The starting design is an 81-residue minibinder that lays two helices against a mostly helical surface of its target, an archaeal ArnR1-like winged helix-turn-helix domain-containing protein.

Target sequence: MKYRNRTEIISNILNAANGGISKTKIMYKAFLSYAQIKEYLPILLENNLLALGTDGKYRTTEKGIRFLKMNEEIQELIESKSLQDDFT

Starting binder sequence: SPEEEAADNEIDFELIANGLERLKEKARRGGDPSVVLEQLRKLRGLLTNAARSSSGRAARRAAERLAREIEELEREVARRQ

Structure prediction before any mutation:
């Protein structure tokens, strides 16, 4: 499995939370350790990429959705033909 | 506050900066100039979009710096065509 950098982890969290989700389910869906969710959740909240609703669920914000789109486009730009680059 | 908003958008510019560094490496490894230039066009579009969503002086400076770096690479790669 490829090493996940910080922005990849953030994108996994935002994808998991796009419909509103509990913290525990984010960890499960994004394959995070407890240490990782504790590190990243405050970062996402402070940067307004994720919001905590009054129902206790985390939801990806409009800004977070734009971040997701940008990250995916950058990944495609960089890793076009990534299957070929993974030959080694 | 505007400064907090600008700080929030710095993570978006971090994504763009990282993407640019990867495109620089691709160009140095002999990536196809036409492909790299198209990728740079798309990256510049993302930068413009991120800059529109931000409103601080720090965000403006970061966006301007990244735009200049993209233009420099575009010129360098275009010379190889």
């Amino acid at each position: 499995m490829k090493y996940r950098n910080r922005t990849e982890i953030i994108s996994n969290i935002l994808n998991a939370a796009n419909g509103g989700i509990s913290k525990t389910k984010i960890m499960y869906k994004a394959f995070l350790s407890y240490a990782q969710i504790k590190e990243y959740l405050p970062i996402l909240l402070e940067n307004n990429l994720l919001a905590l609703g009054t129902d206790g669920k985390y939801r990806t914000t409009e800004k977070g959705i734009r971040f997701l789109k940008m990250n995916e486009e950058i990944q495609e730009l960089i890793e076009s033909k990534s299957l070929q680059d993974d030959f080694t | 506050s505007p400064e907090e908003e600008a700080a929030d958008n710095e993570i978006d510019f971090e994504l763009i900066a990282n993407g640019l560094e990867r495109l620089k490496e691709k160009a140095r490894r002999g990536g196809d100039p036409s492909v790299v230039l198209e990728q740079l066009r798309k990256l510049r579009g993302l930068l413009t979009n991120a800059a529109r969503s931000s409103s601080g002086r720090a965000a403006r400076r970061a966006a301007e710096r990244l735009a200049r770096e993209i233009e420099e690479l575009e010129r360098e790669v275009a010379r190889r065509q």

On the binder's first helix, I11 rests against target N47, L49 and F67, and L15 against target T7, F67 and N71. Binder D12 and I16 meet target M70, while binder R22 and L23 reach target I78. From the second helix, Q39, K42, L43 and L46 together cover target M70, E73, I74 and L77, and S53 hydrogen-bonds to target R66. All structures and outcomes here are computed, so experiments might show otherwise. Each mutant is compared with the template, meaning the best design so far.

The G19M and Q39I mutant is predicted to lose much of its affinity for the target. Binder G19 lies just within reach of target I74 and I78, and binder Q39 hydrogen-bonds to the backbone of target L77. The mutant has no reliable pose. Methionine may crowd the interface, and an isoleucine side chain cannot make that bond, but the two effects are not separated.

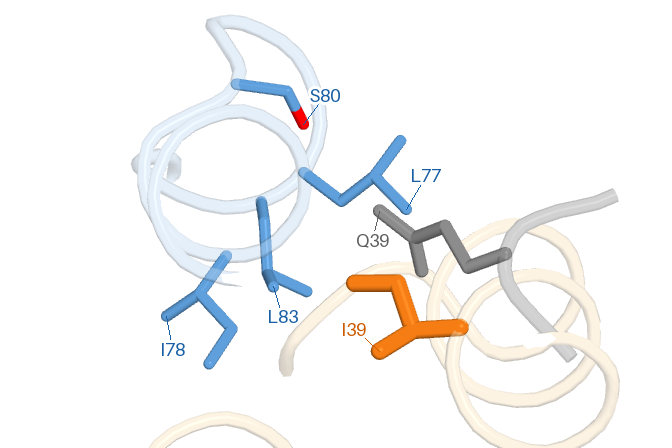
Q39I near target L77, I78, S80 and L83, with the old side chain gray, the new one orange and target residues blue. In every panel, a dashed line is a polar contact in that particular model; the discussion ignores those that don't recur across predictions.

When I11Y is modelled, the stability of the complex is essentially unaffected. Tyrosine keeps the isoleucine's contacts with target N47, L49 and F67 and adds a hydrogen bond to N47. Other contacts appear too, including a salt bridge from binder D8 to target K63, yet they bring no clear benefit, and the swap is not kept.

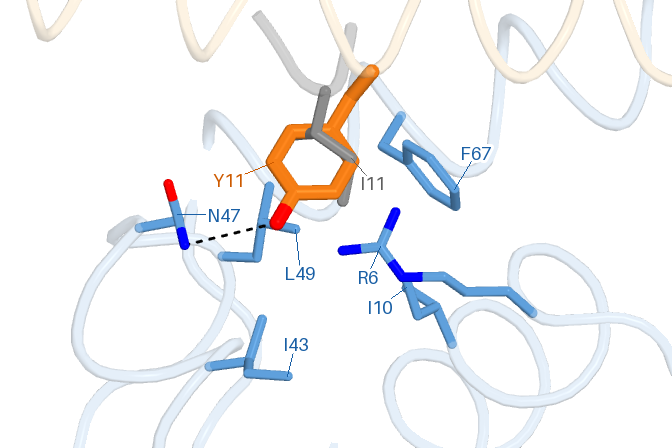
I11Y among target R6, I10, I43, N47, L49 and F67.

A binder with L15Y and L46A is a far weaker predicted hit than the template. L15 ordinarily sits against target T7, F67 and N71, and L46 against target M70, E73 and I74. Enlarging one leucine while trimming the other probably spoils the fit of both helices, although the mutant cannot be placed with confidence.

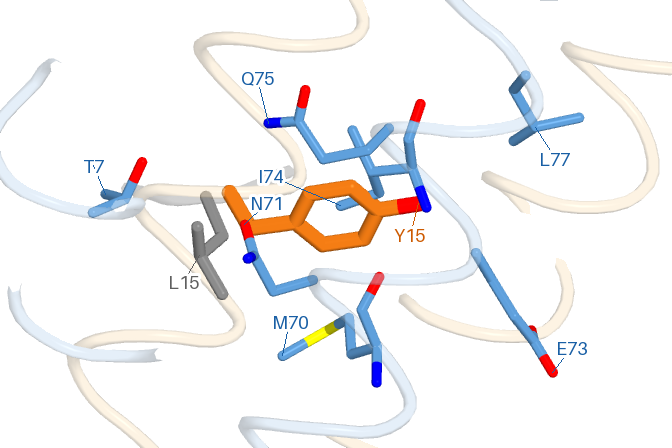
L15Y laid onto the template's pose, near target T7, M70, N71 and I74.

Relative to the template, R22M and K26E make an equivalent binder in the prediction. Methionine leans on target I78 as the arginine does, and position 26 gives up only a glancing contact with target S80. Little seems to be exchanged, and neither swap is retained.

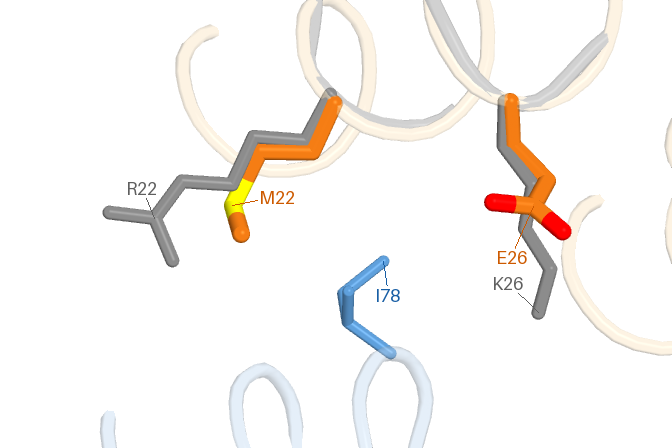
R22M and K26E with target I78, the old binder laid onto the new pose.

The L15K mutant is expected to bind far less avidly than the template. No dependable arrangement replaces the leucine's packing on target T7, F67 and N71. Since this swap stands alone, it shows that position 15 is sensitive, plausibly because burying a charge beside an otherwise greasy contact is costly.

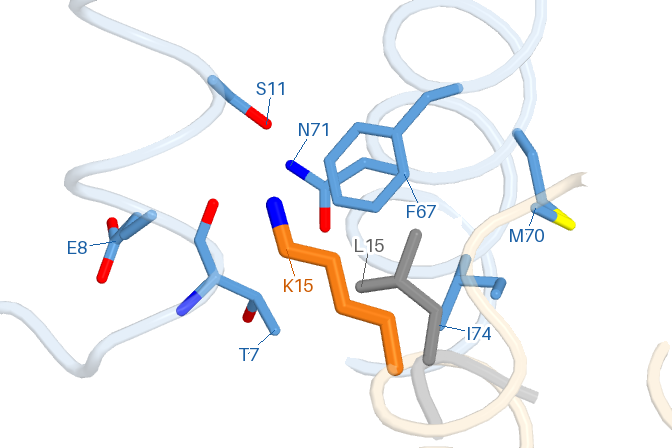
L15K laid onto the template's pose, near target T7, F67, M70 and N71.

Together, D8Q and L43E greatly weaken the computed association with the target. Binder D8 only brushes target N47, whereas binder L43 rests on target I74. A carboxylate facing that isoleucine is the likelier cause, but the swaps are not tested apart and the mutant's pose is uncertain.

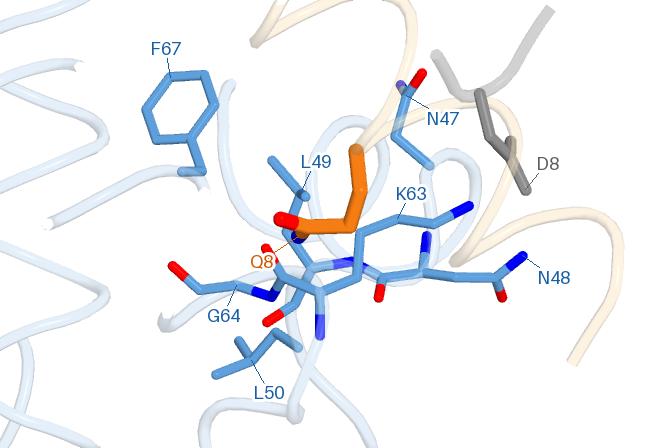
D8Q laid onto the template's pose, near target N47, L49, K63 and F67.

The I11T and L15W mutant is predicted to suffer a large loss of affinity. Both original side chains touch target F67, and without them no convincing complex emerges. The smaller, more polar threonine may cover the ring poorly, and tryptophan may be too bulky to fit beside it.

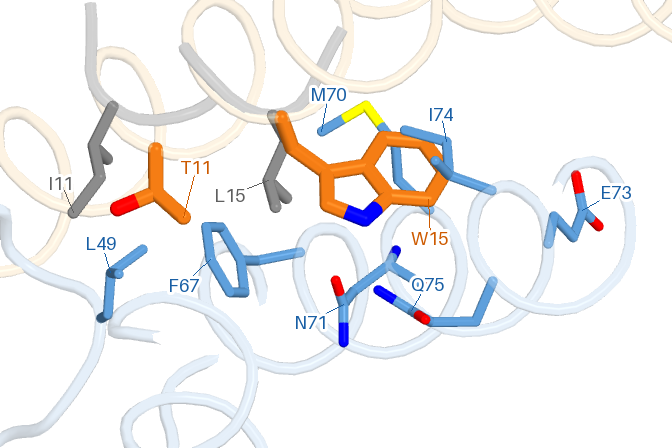
I11T and L15W laid onto the template's pose, near target L49, F67, M70 and N71.

When L15Y is modelled alone, the complex is destabilized. The pose is again unreliable, suggesting that tyrosine fits badly where leucine meets target T7, F67 and N71. The loss is smaller than with L46A added, which implies that binder L46 contributes, at least in this background.

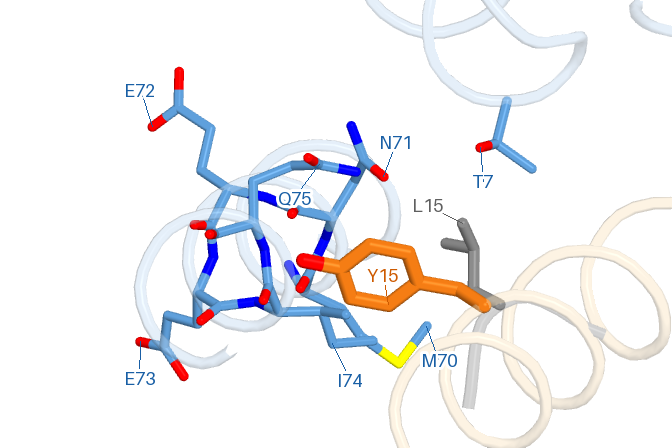
The single swap L15Y laid onto the template's pose, near target T7, M70, N71 and I74.

A binder with E14D is predicted to be a hit comparable to the template. Either acid only grazes target R6, so shortening the side chain apparently costs little. The starting design remains the template.

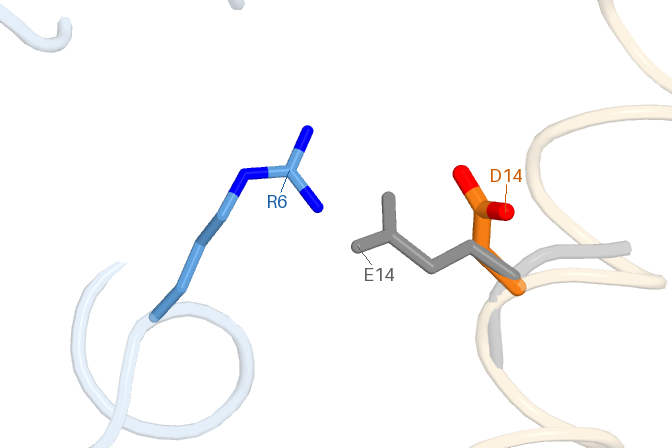
E14D beside target R6.

The swaps D12E and V35S make a better predicted binder of the target, and both are carried forward. Position 12 still lies on target M70, and position 35 has no lasting target contact before or after. The gains appear elsewhere: binder E14 meets target T7, and binder N18 and R22 hydrogen-bond to target T7 and Q75, respectively. The first helix may be seated better, though neither swap can be credited alone.

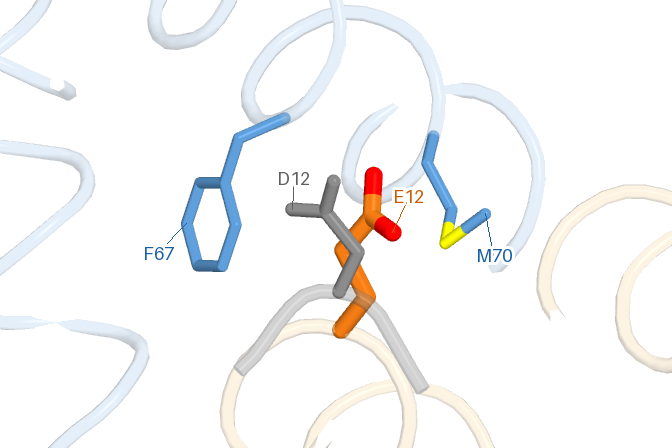
D12E beside target F67 and M70.

The L15I and Q39N mutant is expected to bind less avidly than this new template. Isoleucine keeps the leucine's neighbours and adds target I74, but the shorter asparagine loses the hydrogen bond to the backbone of target L77. The recently gained contacts with target T7 and Q75 also vanish. Lost reach at position 39 or altered branching at position 15 could be responsible.

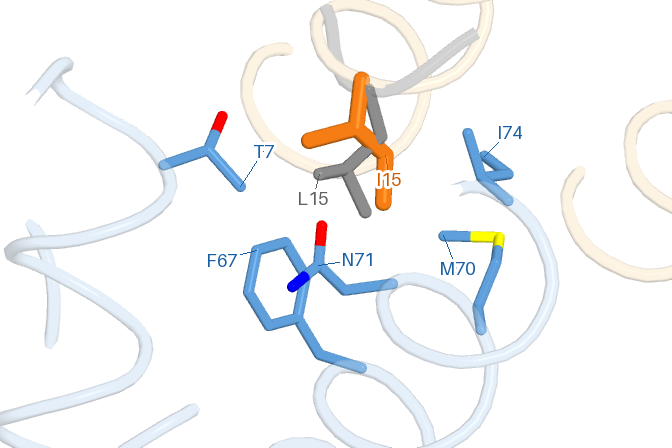
L15I among target T7, F67, M70, N71 and I74.

Relative to the template, I11F greatly strengthens the modelled association, and the swap is kept. Isoleucine here touches target N47 and F67, whereas phenylalanine also reaches target R6, I10, I43 and L49. Salt bridges form from binder E10 to target R6 and from binder E12 to target R66. The ring appears to fill a largely hydrophobic pocket. Tyrosine's lack of benefit may reflect the cost of burying its hydroxyl, or the different template in which it is tested.

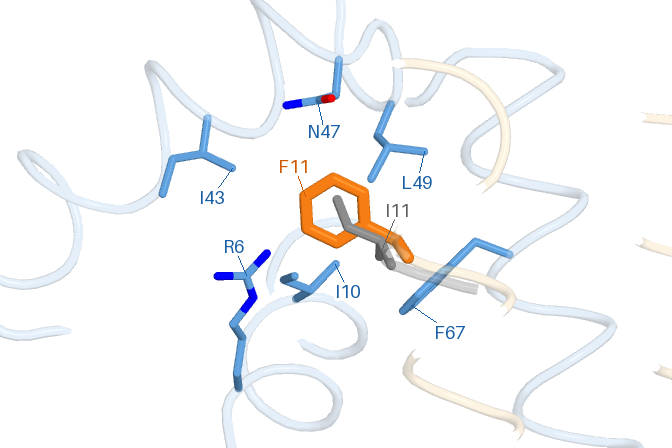
I11F among target R6, I10, I43, N47, L49 and F67.

The E10P and A50L mutant is predicted to gain affinity, and becomes the template. Leucine settles on target M70, which alanine scarcely reaches. Proline gives up the salt bridge to target R6 and only skims target N47, but its rigidity may suit the start of the first helix. Binder N9 gains a hydrogen bond to target K63, while binder E12 trades its bridge to target R66 for contact with target F67. Either swap, or both, could supply the improvement.

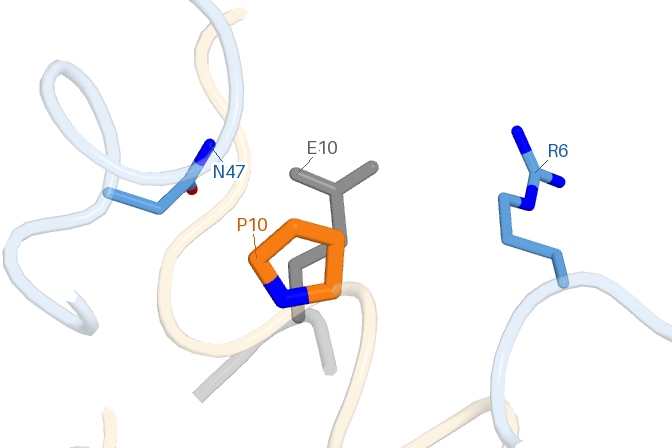
E10P near target R6 and N47.

When P10L is modelled, the complex becomes less stable. Proline's light touch on target N47 disappears, and binder L43 picks up target L77. These small changes do not explain the loss, which may instead come from freeing a backbone that proline restrains.

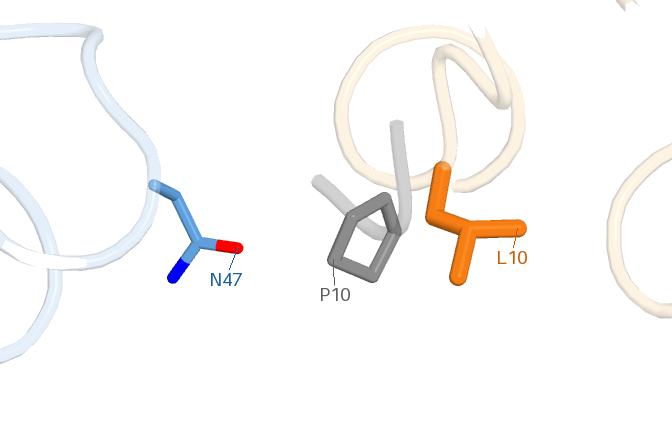
P10L near target N47.

With N18T, the binder is computed to be about as strong a hit as the template. The hydrogen bond to target T7 gives way to marginal contacts with target N5 and T7. That bond therefore seems dispensable, although the template keeps N18.

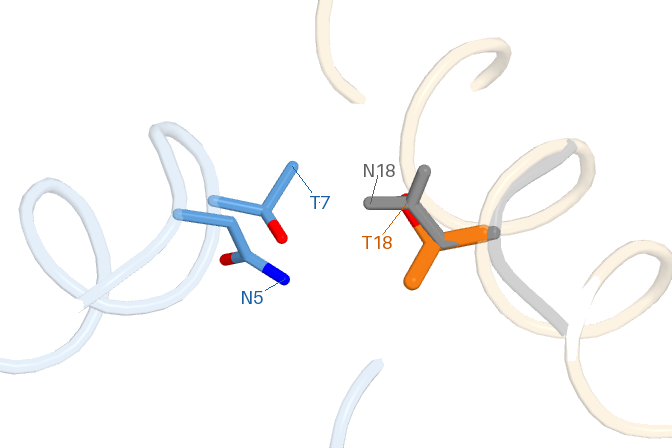
N18T beside target N5 and T7.

Relative to the template, D8E and E12R make a poorer predicted binder. Arginine still lies on target F67 and M70 but brings its positive charge close to target R66, where repulsion is plausible. Position 8 loses a faint contact with target K63, and the contacts of binder N9 with target K63 and binder L46 with target I74 also go, so the cause may be shared.

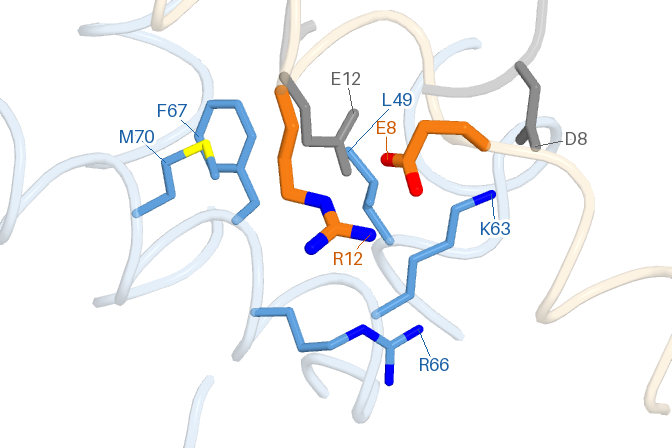
D8E and E12R near target L49, K63, R66, F67 and M70.

The L50M mutant is expected to bind less avidly than the template. Both side chains rest on target M70, while target K63 exchanges its hydrogen bond with binder N9 for one with the backbone of binder D8. The contacts offer no clear explanation, though the more flexible methionine may cost more to hold in place.

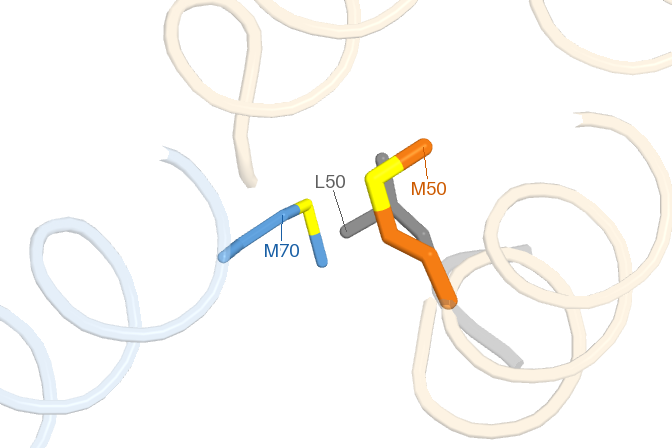
L50M beside target M70.

The pair E12S and G19A weakens the predicted association. Serine hardly reaches target F67 and M70, which glutamate covers, while alanine makes firmer contact with target I78 than glycine does. Binder N9 loses target K63, and binder L46 loses target E73. Reduced coverage at position 12, or a methyl group nudging the helices apart at position 19, could account for this.

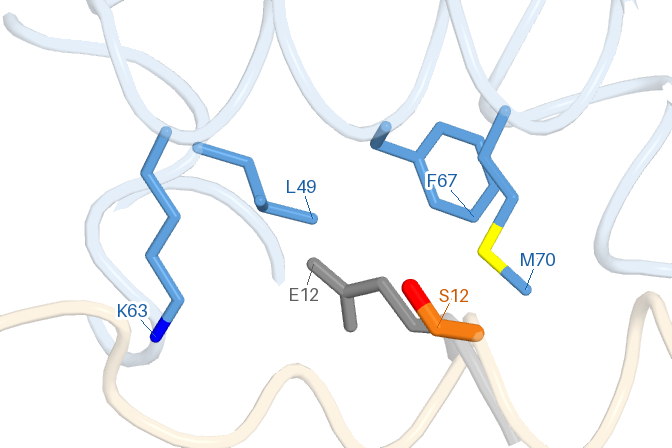
E12S near target L49, K63, F67 and M70.

The N9D and L46E mutant is predicted to lose a great deal of affinity. Aspartate turns the hydrogen bond with target K63 into a salt bridge, but glutamate abandons the leucine's packing on target E73 and I74 and puts a negative charge near E73. Binder R22 also loses its bond to target Q75. Lost packing and repulsion at position 46 seem the likeliest causes, and neither swap is kept.

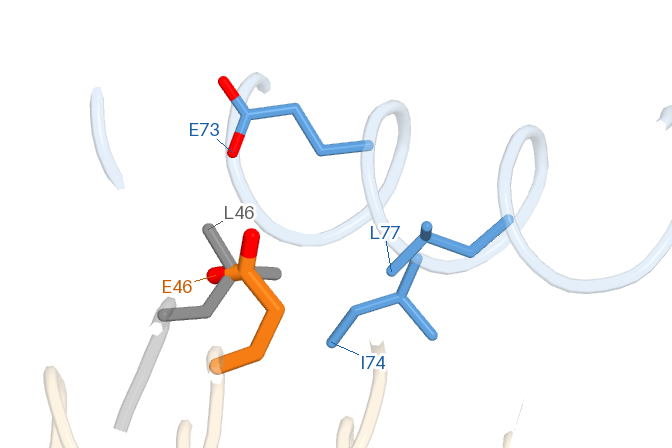
L46E near target E73, I74 and L77.

The best design overall carries E10P, I11F, D12E, V35S and A50L. It is predicted to bind far better than the starting design, through a confidently modelled interface.

Final binder sequence: SPEEEAADNPFEFELIANGLERLKEKARRGGDPSSVLEQLRKLRGLLTNLARSSSGRAARRAAERLAREIEELEREVARRQ

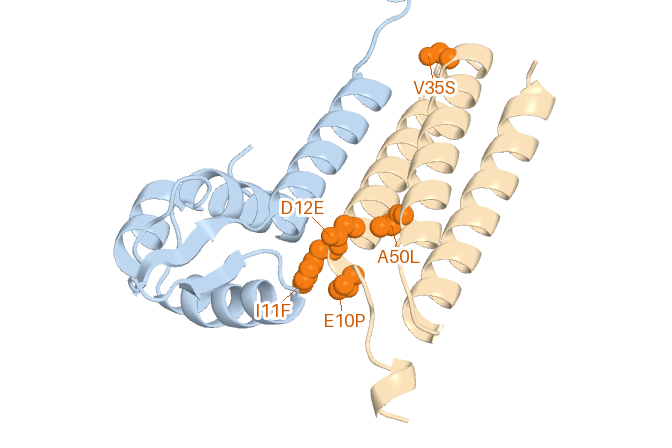
The final complex, with the target pale blue, the binder pale orange and side chains that differ from the start as orange spheres.

The predictions favor a binder that covers the target's hydrophobic stripe of F67, M70, I74, L77 and I78 with closely fitting side chains. The clearest preference is phenylalanine at binder position 11, in the pocket formed around target I10, I43, L49 and F67. Leucine is preferred at binder position 15 over lysine or tyrosine, and at position 50 over methionine. Paired swaps also support leucine at binder positions 43 and 46, facing target I74.

Around this core, the predictions favor proline at binder position 10 and, less certainly, glutamate at 12, glycine at 19 and a glutamine at 39 that reaches the backbone of target L77 and I78. In the final model, binder N9 bonds to target K63, binder E14 to target R6, and binder R22 to target Q75 and E79, although swaps at 14 and 22 are tolerated in the starting design. The changes to avoid are charges in place of the core leucines, large rings at binder position 15, a positive charge beside target R66 and a negative charge beside target E73.